# Nanobody substitutions against a Moritella OmpR/PhoB-type domain

The target is an OmpR/PhoB-type domain-containing protein from Moritella.

Target sequence: MQLGNDTLERKSLLEEFVVEIDGKIISSKTKVVLDAETGLMLTIISRPQRNIINVLYNNAGIIFSKKDIKEIGWPGRVVSNSSVVVAISEIRSVIGNNRIITISGEGYLFNSLL

Starting nanobody, numbered sequentially rather than by an antibody scheme: QLQLVESGGGLVQPGGSLRLSCEASGFPMSIQVIGWYRQAPGKQRELVAYIFSKAFIDYADSVKGRFTISRDNAKNTVYLQMNSLRPEDTAIYYCAKVGPNYPPGGPGYWGKGTPVTVSS

Computed backbone of the complex, before any changes:
């Protein structure tokens, strides 16, 4: 049974959080992205998307490779590069194209300078 | 608010070892890229090593092979194991978040640091 190190790493990456980005509330507790002013549902996002947003936001300006993103979004699982590309595209549709920047050949970062 | 406290510094002879600790309060380190910086007298503060996860670690060339950074998320602590110490490693060592917006300017951002002196 492989519960030790993998479980601890996943638990560390899946800690509870709430972030607000451009008036949108994103939380570990729910799939629902809320409008911060009105409280209404704006959209639904997945657990990988929420975890990726949280890590990138909290480390604004640091480049995370596709390999890094795989470990953030799907700890202990094997996923394709296309899963990363799709997840980033979906995240952009939620928080804006200007918030997630692709650094060609290197990876992705959160842009805090808007 | 994230607060980071450095400890473990001291006086050692060349070739000696020290282990520095960076304990966080007010925020979990597990989602932050944390680095060790050092500042020798009269010099600019420089990044020595950083860690996010076991697969997300790097070192300044001057310390590769001698220093090891590690993280214990249960203790909310990042460590810097310093081996084969040299006089040029003498500095005040600080831990901080890493990034282009970090550390921010201003005197309140940095902790007191932990002084390391390598001298015969």
């Amino acid at each position: 049974m492989q519960l030790g190190n993998d479980t601890l790493e996943r638990k560390s990456l899946l800690e509870e959080f709430v972030v607000e980005i451009d008036g949108k509330i994103i939380s570990s507790k729910t799939k629902v992205v809320l409008d911060a002013e009105t409280g209404l549902m704006l959209t639904i996002i997945s657990r990988p998307q929420r975890n990726i947003i949280n890590v990138l936001y909290n480390n604004a300006g640091i480049i995370f490779s596709k390999k890094d993103i795989k470990e953030i979004g799907w700890p202990g699982r094997v996923v394709s590069n296309s899963s990363v590309v799709v997840a980033i595209s979906e995240i952009r549709s939620v928080i804006g194209n200007n918030r997630i920047i692709t650094i060609s050949g290197e990876g992705y970062l959160f842009n805090s300078l808007l | 608010q994230l607060q980071l406290v450095e400890s473990g510094g001291g006086l050692v002879q060349p070739g000696g070892s020290l282990r520095l600790s960076c304990e966080a309060s007010g925020f979990p380190m597990s989602i932050q890229v944390i680095g060790w910086y050092r500042q020798a007298p009269g010099k600019q503060r420089e990044l020595v090593a950083y860690i996010f996860s076991k697969a997300f670690i790097d070192y300044a060339d001057s310390v590769k092979g001698r220093f090891t950074i590690s993280r214990d998320n249960a203790k909310n602590t990042v460590y810097l194991q310093m081996n084969s110490l040299r006089p040029e490693d003498t500095a005040i060592y600080y831990c901080a978040k890493v990034g282009p917006n970090y550390p921010p300017g201003g005197p309140g951002y940095w902790g007191k640091g932990t002084p390391v002196t390598v001298s015969s």

Every structure and every change in binding described here is computed by a model, and none is measured.

1. What happens when P100A replaces a proline in the nanobody's CDR3 with alanine? Predicted affinity falls, so the starting design remains the incumbent, the best design so far. Pro100 rests against Gly61 in a target loop, whereas the alanine version has no reliable placement on the target. Proline's ring both restrains the backbone and offers a nonpolar surface, and losing either could matter.

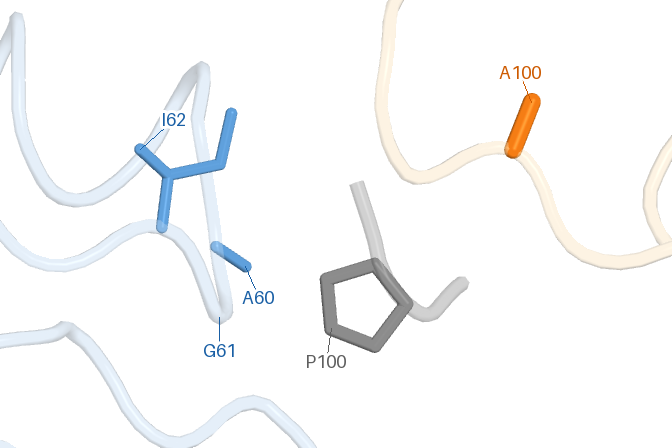
P100A overlaid on the earlier pose, with the old side chain in gray, the new one in orange and target residues Ala60, Gly61 and Ile62 in blue. The close-ups each come from a single predicted structure, whose polar contacts are dashed; a bond that most other predictions lack is treated as absent in the text.

2. How does valine fare at the same position, in P100V? This design also comes out behind in the prediction. The model cannot settle on a bound arrangement, so the fate of the contact with target Gly61 is unknown. Valine supplies more nonpolar bulk than alanine, which suggests that proline's shape or stiffness is what counts here.

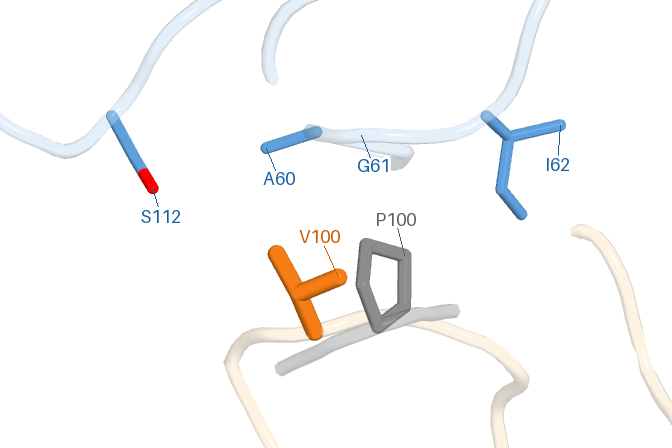
P100V with target residues Ala60, Gly61, Ile62 and Ser112.

3. What does V33M, a longer side chain in CDR1, do? It is predicted to weaken binding. In the incumbent, Val33 lies against target Asn59 and Ile62 while its backbone hydrogen bonds to Asn59. With methionine, the docking is uncertain. A compact, branched residue may let this stretch of backbone approach the target more easily than a long, flexible one.

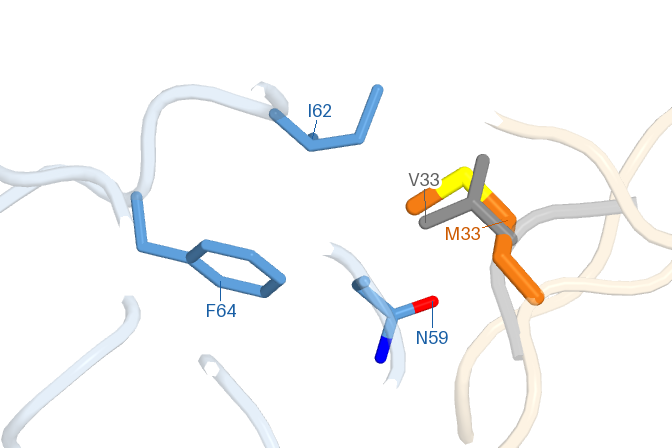
V33M beside target Asn59, Ile62 and Phe64.

4. What comes of F56Y, which adds a hydroxyl to an aromatic ring in CDR2? The result is a predicted loss. The nanobody's Phe56 sits against target Phe64 and Asp68, but the tyrosine design yields no dependable complex. The rigid ring might hold the hydroxyl where it finds no good partner, though there are no new contacts to confirm this.

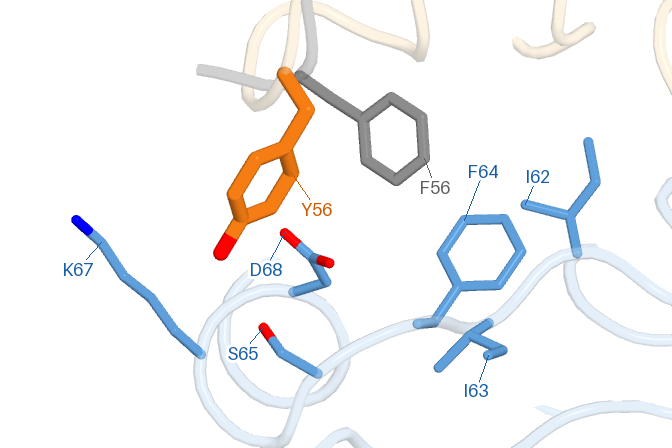
F56Y overlaid on the earlier pose, near target Ile63, Phe64, Lys67 and Asp68.

5. What if Q32L exchanges a polar CDR1 glutamine for leucine? Predicted affinity rises sharply, and this design becomes the incumbent. Gln32 only grazes target Asn58 and Asn59, while Leu32 settles against Asn58 and the nanobody shifts its position. Even a polar residue such as asparagine has surface to pack against, and leucine can probably cover it without the cost of stripping water from an amide of its own.

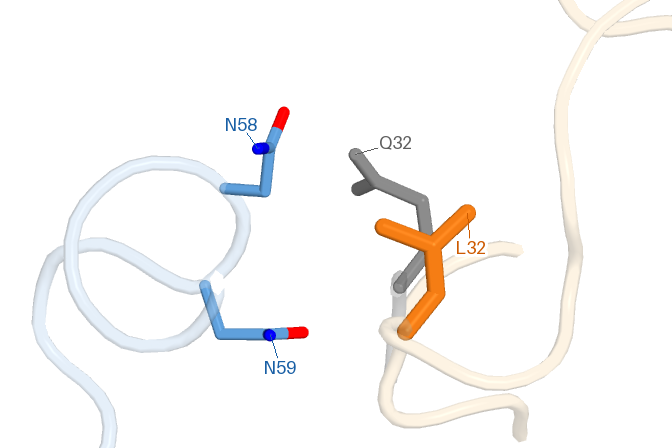
Q32L with target Asn58 and Asn59.

6. Next door in CDR1, how does I31R change things? The modelled interaction gets much weaker. The incumbent's Ile31 nestles against Val55 and Asn58 on a target helix, and its backbone hydrogen bonds to Asn59. With arginine, no convincing binding mode emerges. A long, charged side chain seems poorly suited to a spot beside a nonpolar valine.

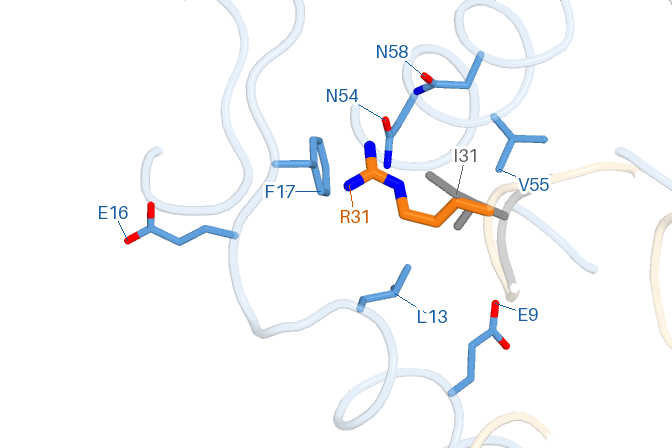
I31R overlaid on the earlier pose, among target residues including Leu13, Asn54, Val55 and Asn58.

7. What does arginine do in CDR2, as F56R? It brings a predicted gain and joins Q32L in the incumbent. Where Phe56 leaned on target Phe64 and Asp68, Arg56 forms a salt bridge with Asp68 and a hydrogen bond to the backbone of Ile63. The pose shifts, and the nanobody's Phe27 now meets target Asn58. Pairing the aspartate with a positive charge is a likely source of the gain, perhaps helped by that extra packing.

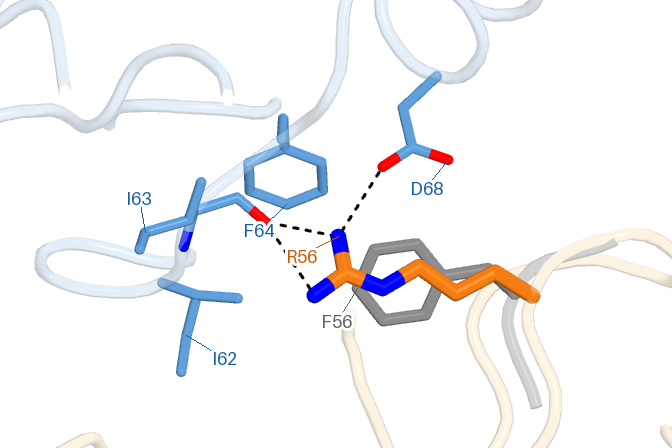
F56R with target Ile62, Ile63, Phe64 and Asp68.

8. How does I31N, a small, neutral, polar residue in CDR1, compare? It comes out far behind in the prediction. Asn31 keeps the backbone hydrogen bond to target Asn59 and still touches Val55, but it lacks isoleucine's contact with Asn58. Taken with the arginine result, this suggests that position 31 needs a hydrophobic side chain as well as a well-placed backbone.

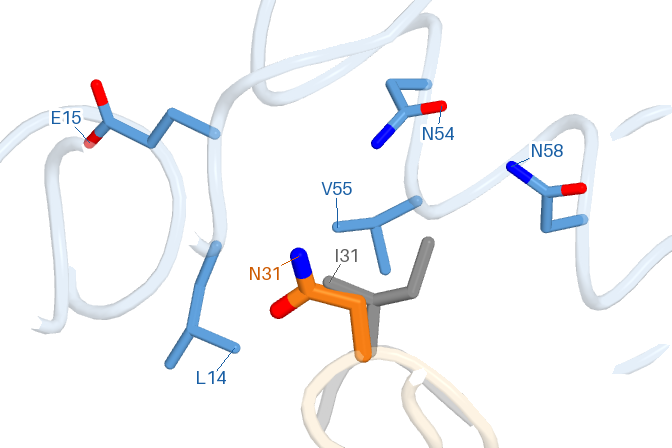
I31N near target Leu14, Glu15, Asn54, Val55 and Asn58.

9. What happens when L32F puts an aromatic ring in place of the CDR1 leucine? There is a large predicted loss. Phe32 contacts target Asn58, as leucine does, but its neighbours suffer: the nanobody's Phe27 parts from Asn58, and its Ile31 parts from Val55. The ring appears to keep its own contact at the expense of the rest of the loop.

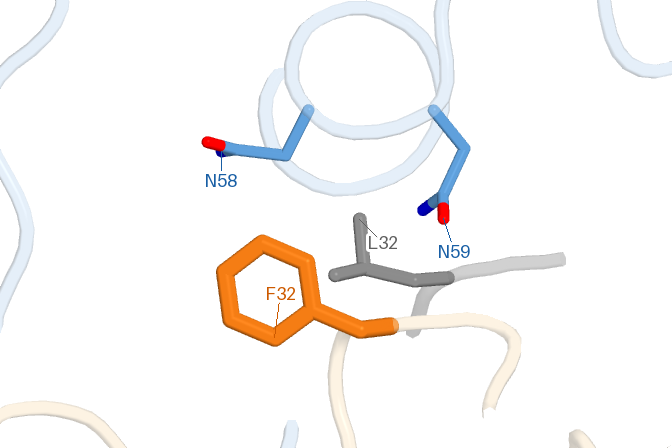
L32F beside target Asn58 and Asn59.

10. What is the effect of P103R, from proline to arginine in CDR3? It is predicted to strengthen binding, and the incumbent now carries Q32L, F56R and P103R. Neither Pro103 nor Arg103 makes a lasting contact with the target, so the contacts do not explain the gain. A change in loop flexibility or overall charge is possible, but that is conjecture.

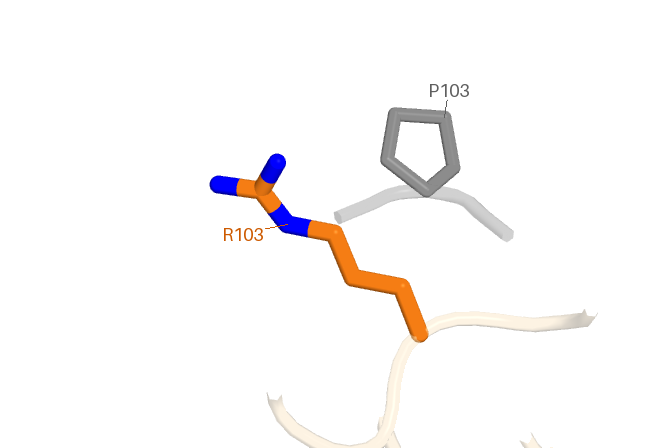
P103R with the old binder overlaid on the new pose and no target residue close enough to draw.

11. How does CDR2 respond to the added hydroxyl of F52Y? Predicted affinity falls steeply. The nanobody's Phe52 occupies a hydrophobic patch made of target Val55, Phe64 and Ile72, and the tyrosine design cannot be placed with any certainty. Burying a hydroxyl without a hydrogen-bond partner is costly, which may be why so small a change matters so much.

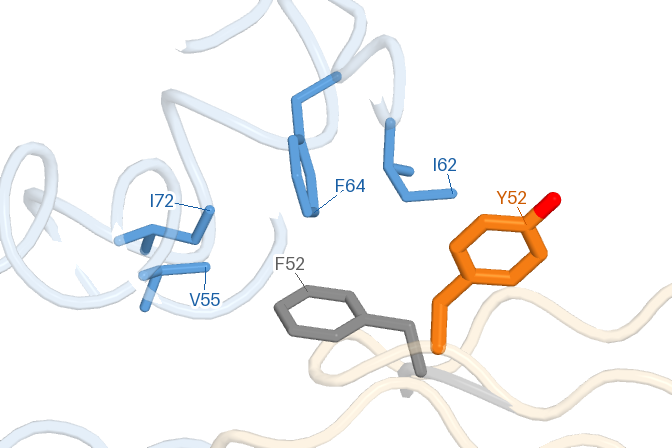
F52Y overlaid on the earlier pose, with target Val55, Ile62, Phe64 and Ile72.

12. What about V98I, which enlarges a CDR3 side chain by one carbon? The modelled interaction gets weaker. Val98 only brushes target Ile62, and Ile98 does no more, so the added bulk buys no new packing. The contacts give no clear reason for the loss.

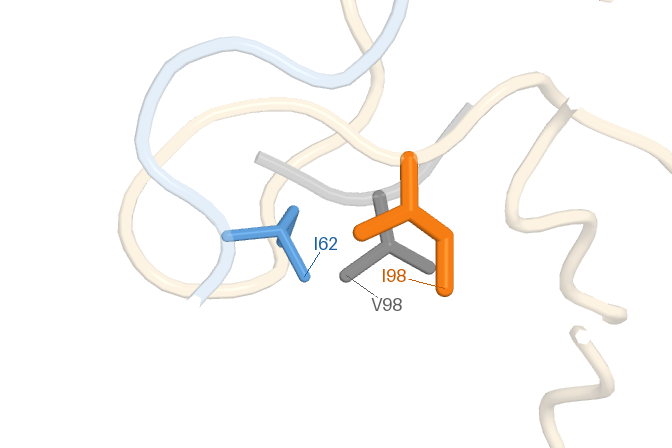
V98I next to target Ile62.

13. What follows when S53T adds a methyl group to a CDR2 serine? The design lands far behind the incumbent in the prediction. Ser53 hydrogen bonds to target Glu71, and although threonine also has a hydroxyl, the model finds no trustworthy pose for it. Its branch may crowd the site or turn the hydroxyl away from the glutamate.

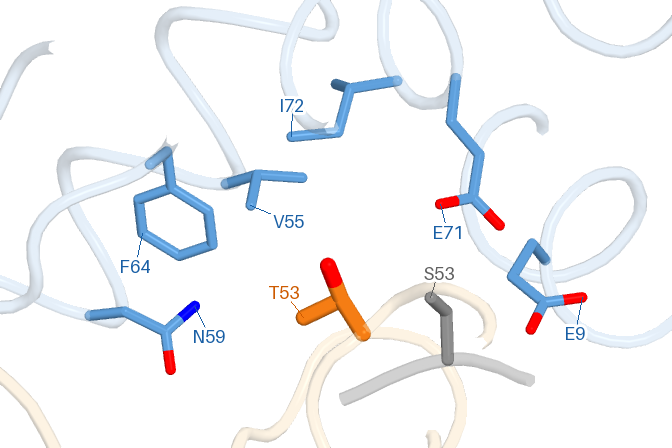
S53T overlaid on the earlier pose, near target residues including Glu9, Glu71 and Ile72.

14. How does F52L, trading an aromatic side chain for an aliphatic one in CDR2, turn out? It is predicted to weaken binding greatly. Leu52 still reaches target Phe64 but gives up phenylalanine's contacts with Val55 and Ile72. The nanobody shifts, and its Ser53 loses the hydrogen bond to Glu71. Together with the tyrosine result, this implies that the patch prefers a side chain that is both broad and wholly nonpolar.

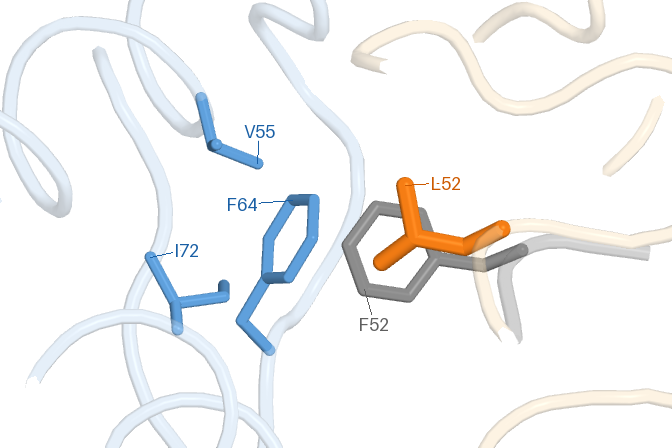
F52L with target Val55, Phe64 and Ile72.

15. What does S30Y, a much larger residue in CDR1, bring? Predicted affinity is about unchanged, and the incumbent stays. Ser30 lies against target Ser12, whereas Tyr30 merely skims target Phe17. The pose moves so that the nanobody's Phe27, Pro28 and Ile31 also meet Phe17. The gains and losses plausibly cancel, so a new set of contacts need not mean a better design.

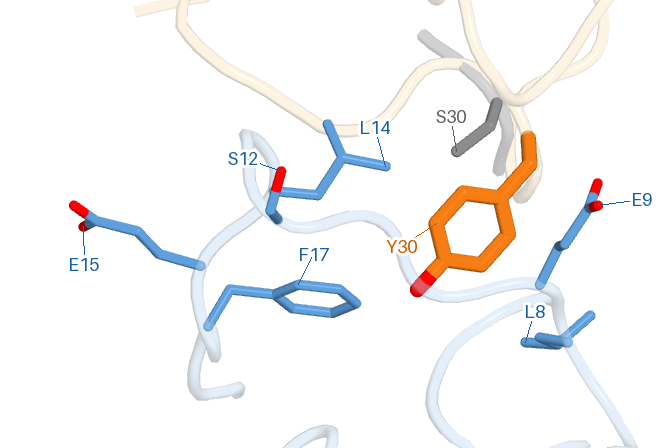
S30Y among target residues including Ser12, Glu15 and Phe17.

16. How does lysine compare with arginine in CDR2, as R56K? The two are roughly level in the prediction, so Arg56 is retained. Lys56 preserves both the salt bridge to target Asp68 and the hydrogen bond to the Ile63 backbone, and it also lies along Phe64 and Asp68. What seems to matter is the feature they share, a positive charge on a long, flexible arm.

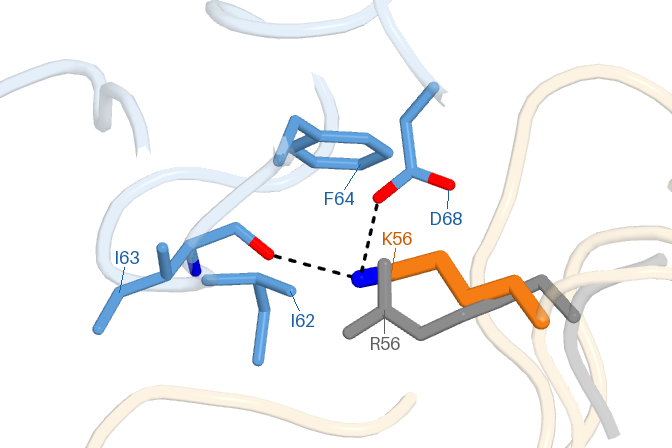
R56K with target Ile62, Ile63, Phe64 and Asp68.

17. Back in CDR1, where does L32Y stand? It comes out behind in the prediction. Tyr32 maintains leucine's contact with target Asn58, but the pose shifts and the nanobody's Phe27 no longer reaches that residue. Phenylalanine at position 32 costs the same contact, which hints that a ring here interferes with how the loop gathers around Asn58.

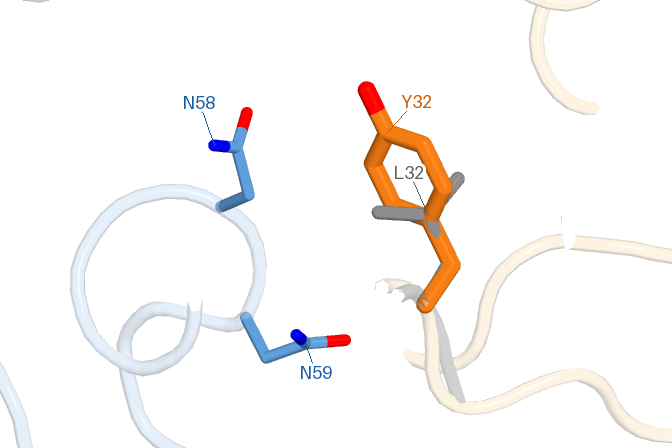
L32Y beside target Asn58 and Asn59.

18. And what of histidine at that position, in L32H? This substitution gives a predicted loss. His32 touches target Asn58 and adds a hydrogen bond to its backbone, yet the nanobody's Phe27 again loses its hold on Asn58. The new bond apparently does not make up for the disturbed packing. Every ring tried here shares that defect, though the losses differ in size.

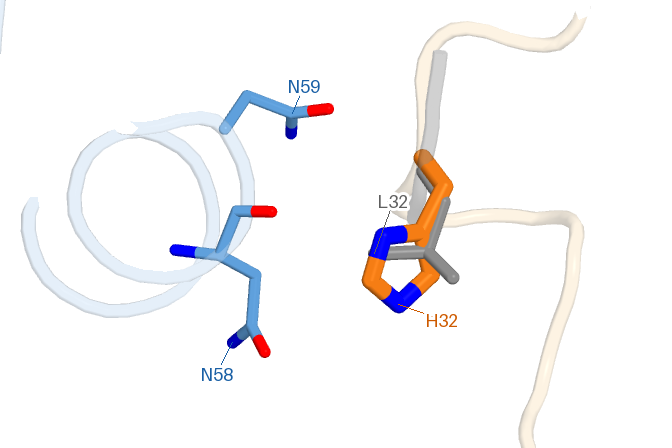
L32H with target Asn58 and Asn59.

19. What happens when R56N puts a short, neutral amide in CDR2? The modelled interaction becomes far weaker. Asn56 hydrogen bonds to target Asp68, but arginine's salt bridge and its bond to the Ile63 backbone are gone, and the nanobody shifts. Since lysine keeps pace with arginine in the prediction, the missing charge and reach are the likely causes.

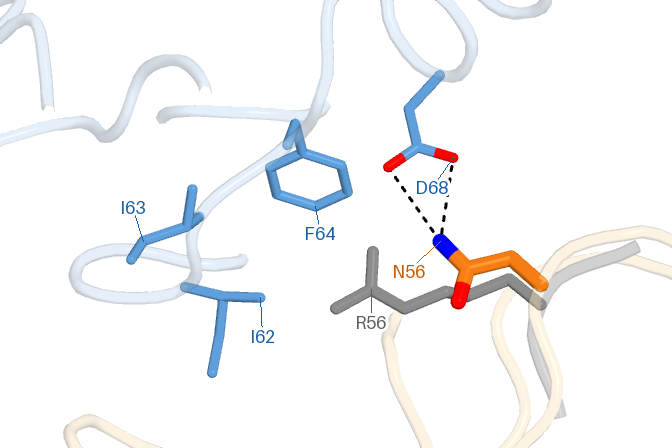
R56N near target Ile62, Ile63, Phe64 and Asp68.

The best of the series is design 10, which carries Q32L, F56R and P103R. It comes out far ahead of the starting nanobody in the prediction, and its interface is modelled with confidence.

Final sequence: QLQLVESGGGLVQPGGSLRLSCEASGFPMSILVIGWYRQAPGKQRELVAYIFSKARIDYADSVKGRFTISRDNAKNTVYLQMNSLRPEDTAIYYCAKVGPNYRPGGPGYWGKGTPVTVSS

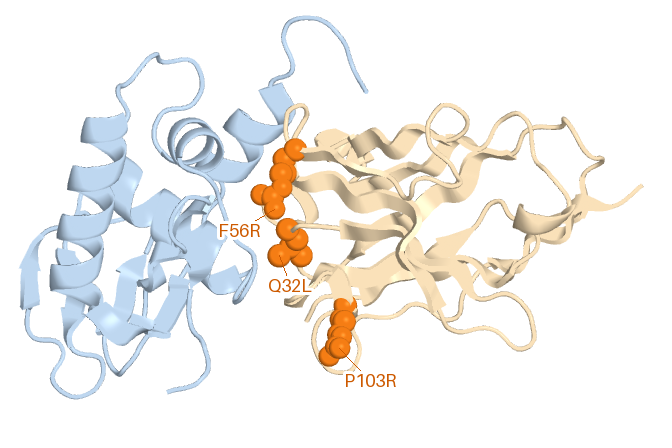
The whole final complex, with the target in pale blue, the nanobody in pale orange and the substituted side chains Leu32, Arg56 and Arg103 as orange spheres.

So what does this target want from a binder? The predictions favor a CDR1 that fits closely around target Val55, Asn58 and Asn59 with branched aliphatic side chains: Ile31, Leu32 and Val33. The backbones of Ile31 and Val33 hydrogen bond to Asn59, while the nanobody's Phe27 helps cover Asn58.

In CDR2, they favor Phe52 spanning the target's hydrophobic patch of Val55, Phe64 and Ile72, a small Ser53 bonding to Glu71, and arginine or lysine at position 56 to reach Asp68 and the Ile63 backbone. In CDR3, they favor keeping Pro100 against target Gly61. They also prefer Val98 and Arg103, for reasons the contacts do not reveal. The nanobody's Pro28, Lys54, Asn73 and Lys97 touch the target too, but no substitution tests them.

The predictions argue against polar or charged residues at position 31, glutamine or a ring at 32, and extra bulk at 33, 53 or 98. They likewise disfavor a hydroxyl or a smaller side chain at 52, an uncharged residue at 56, and alanine or valine at 100. Several of the predicted losses keep a contact at the substituted position while a neighbour loses one, so each side chain is best judged by how the whole loop sits on the target.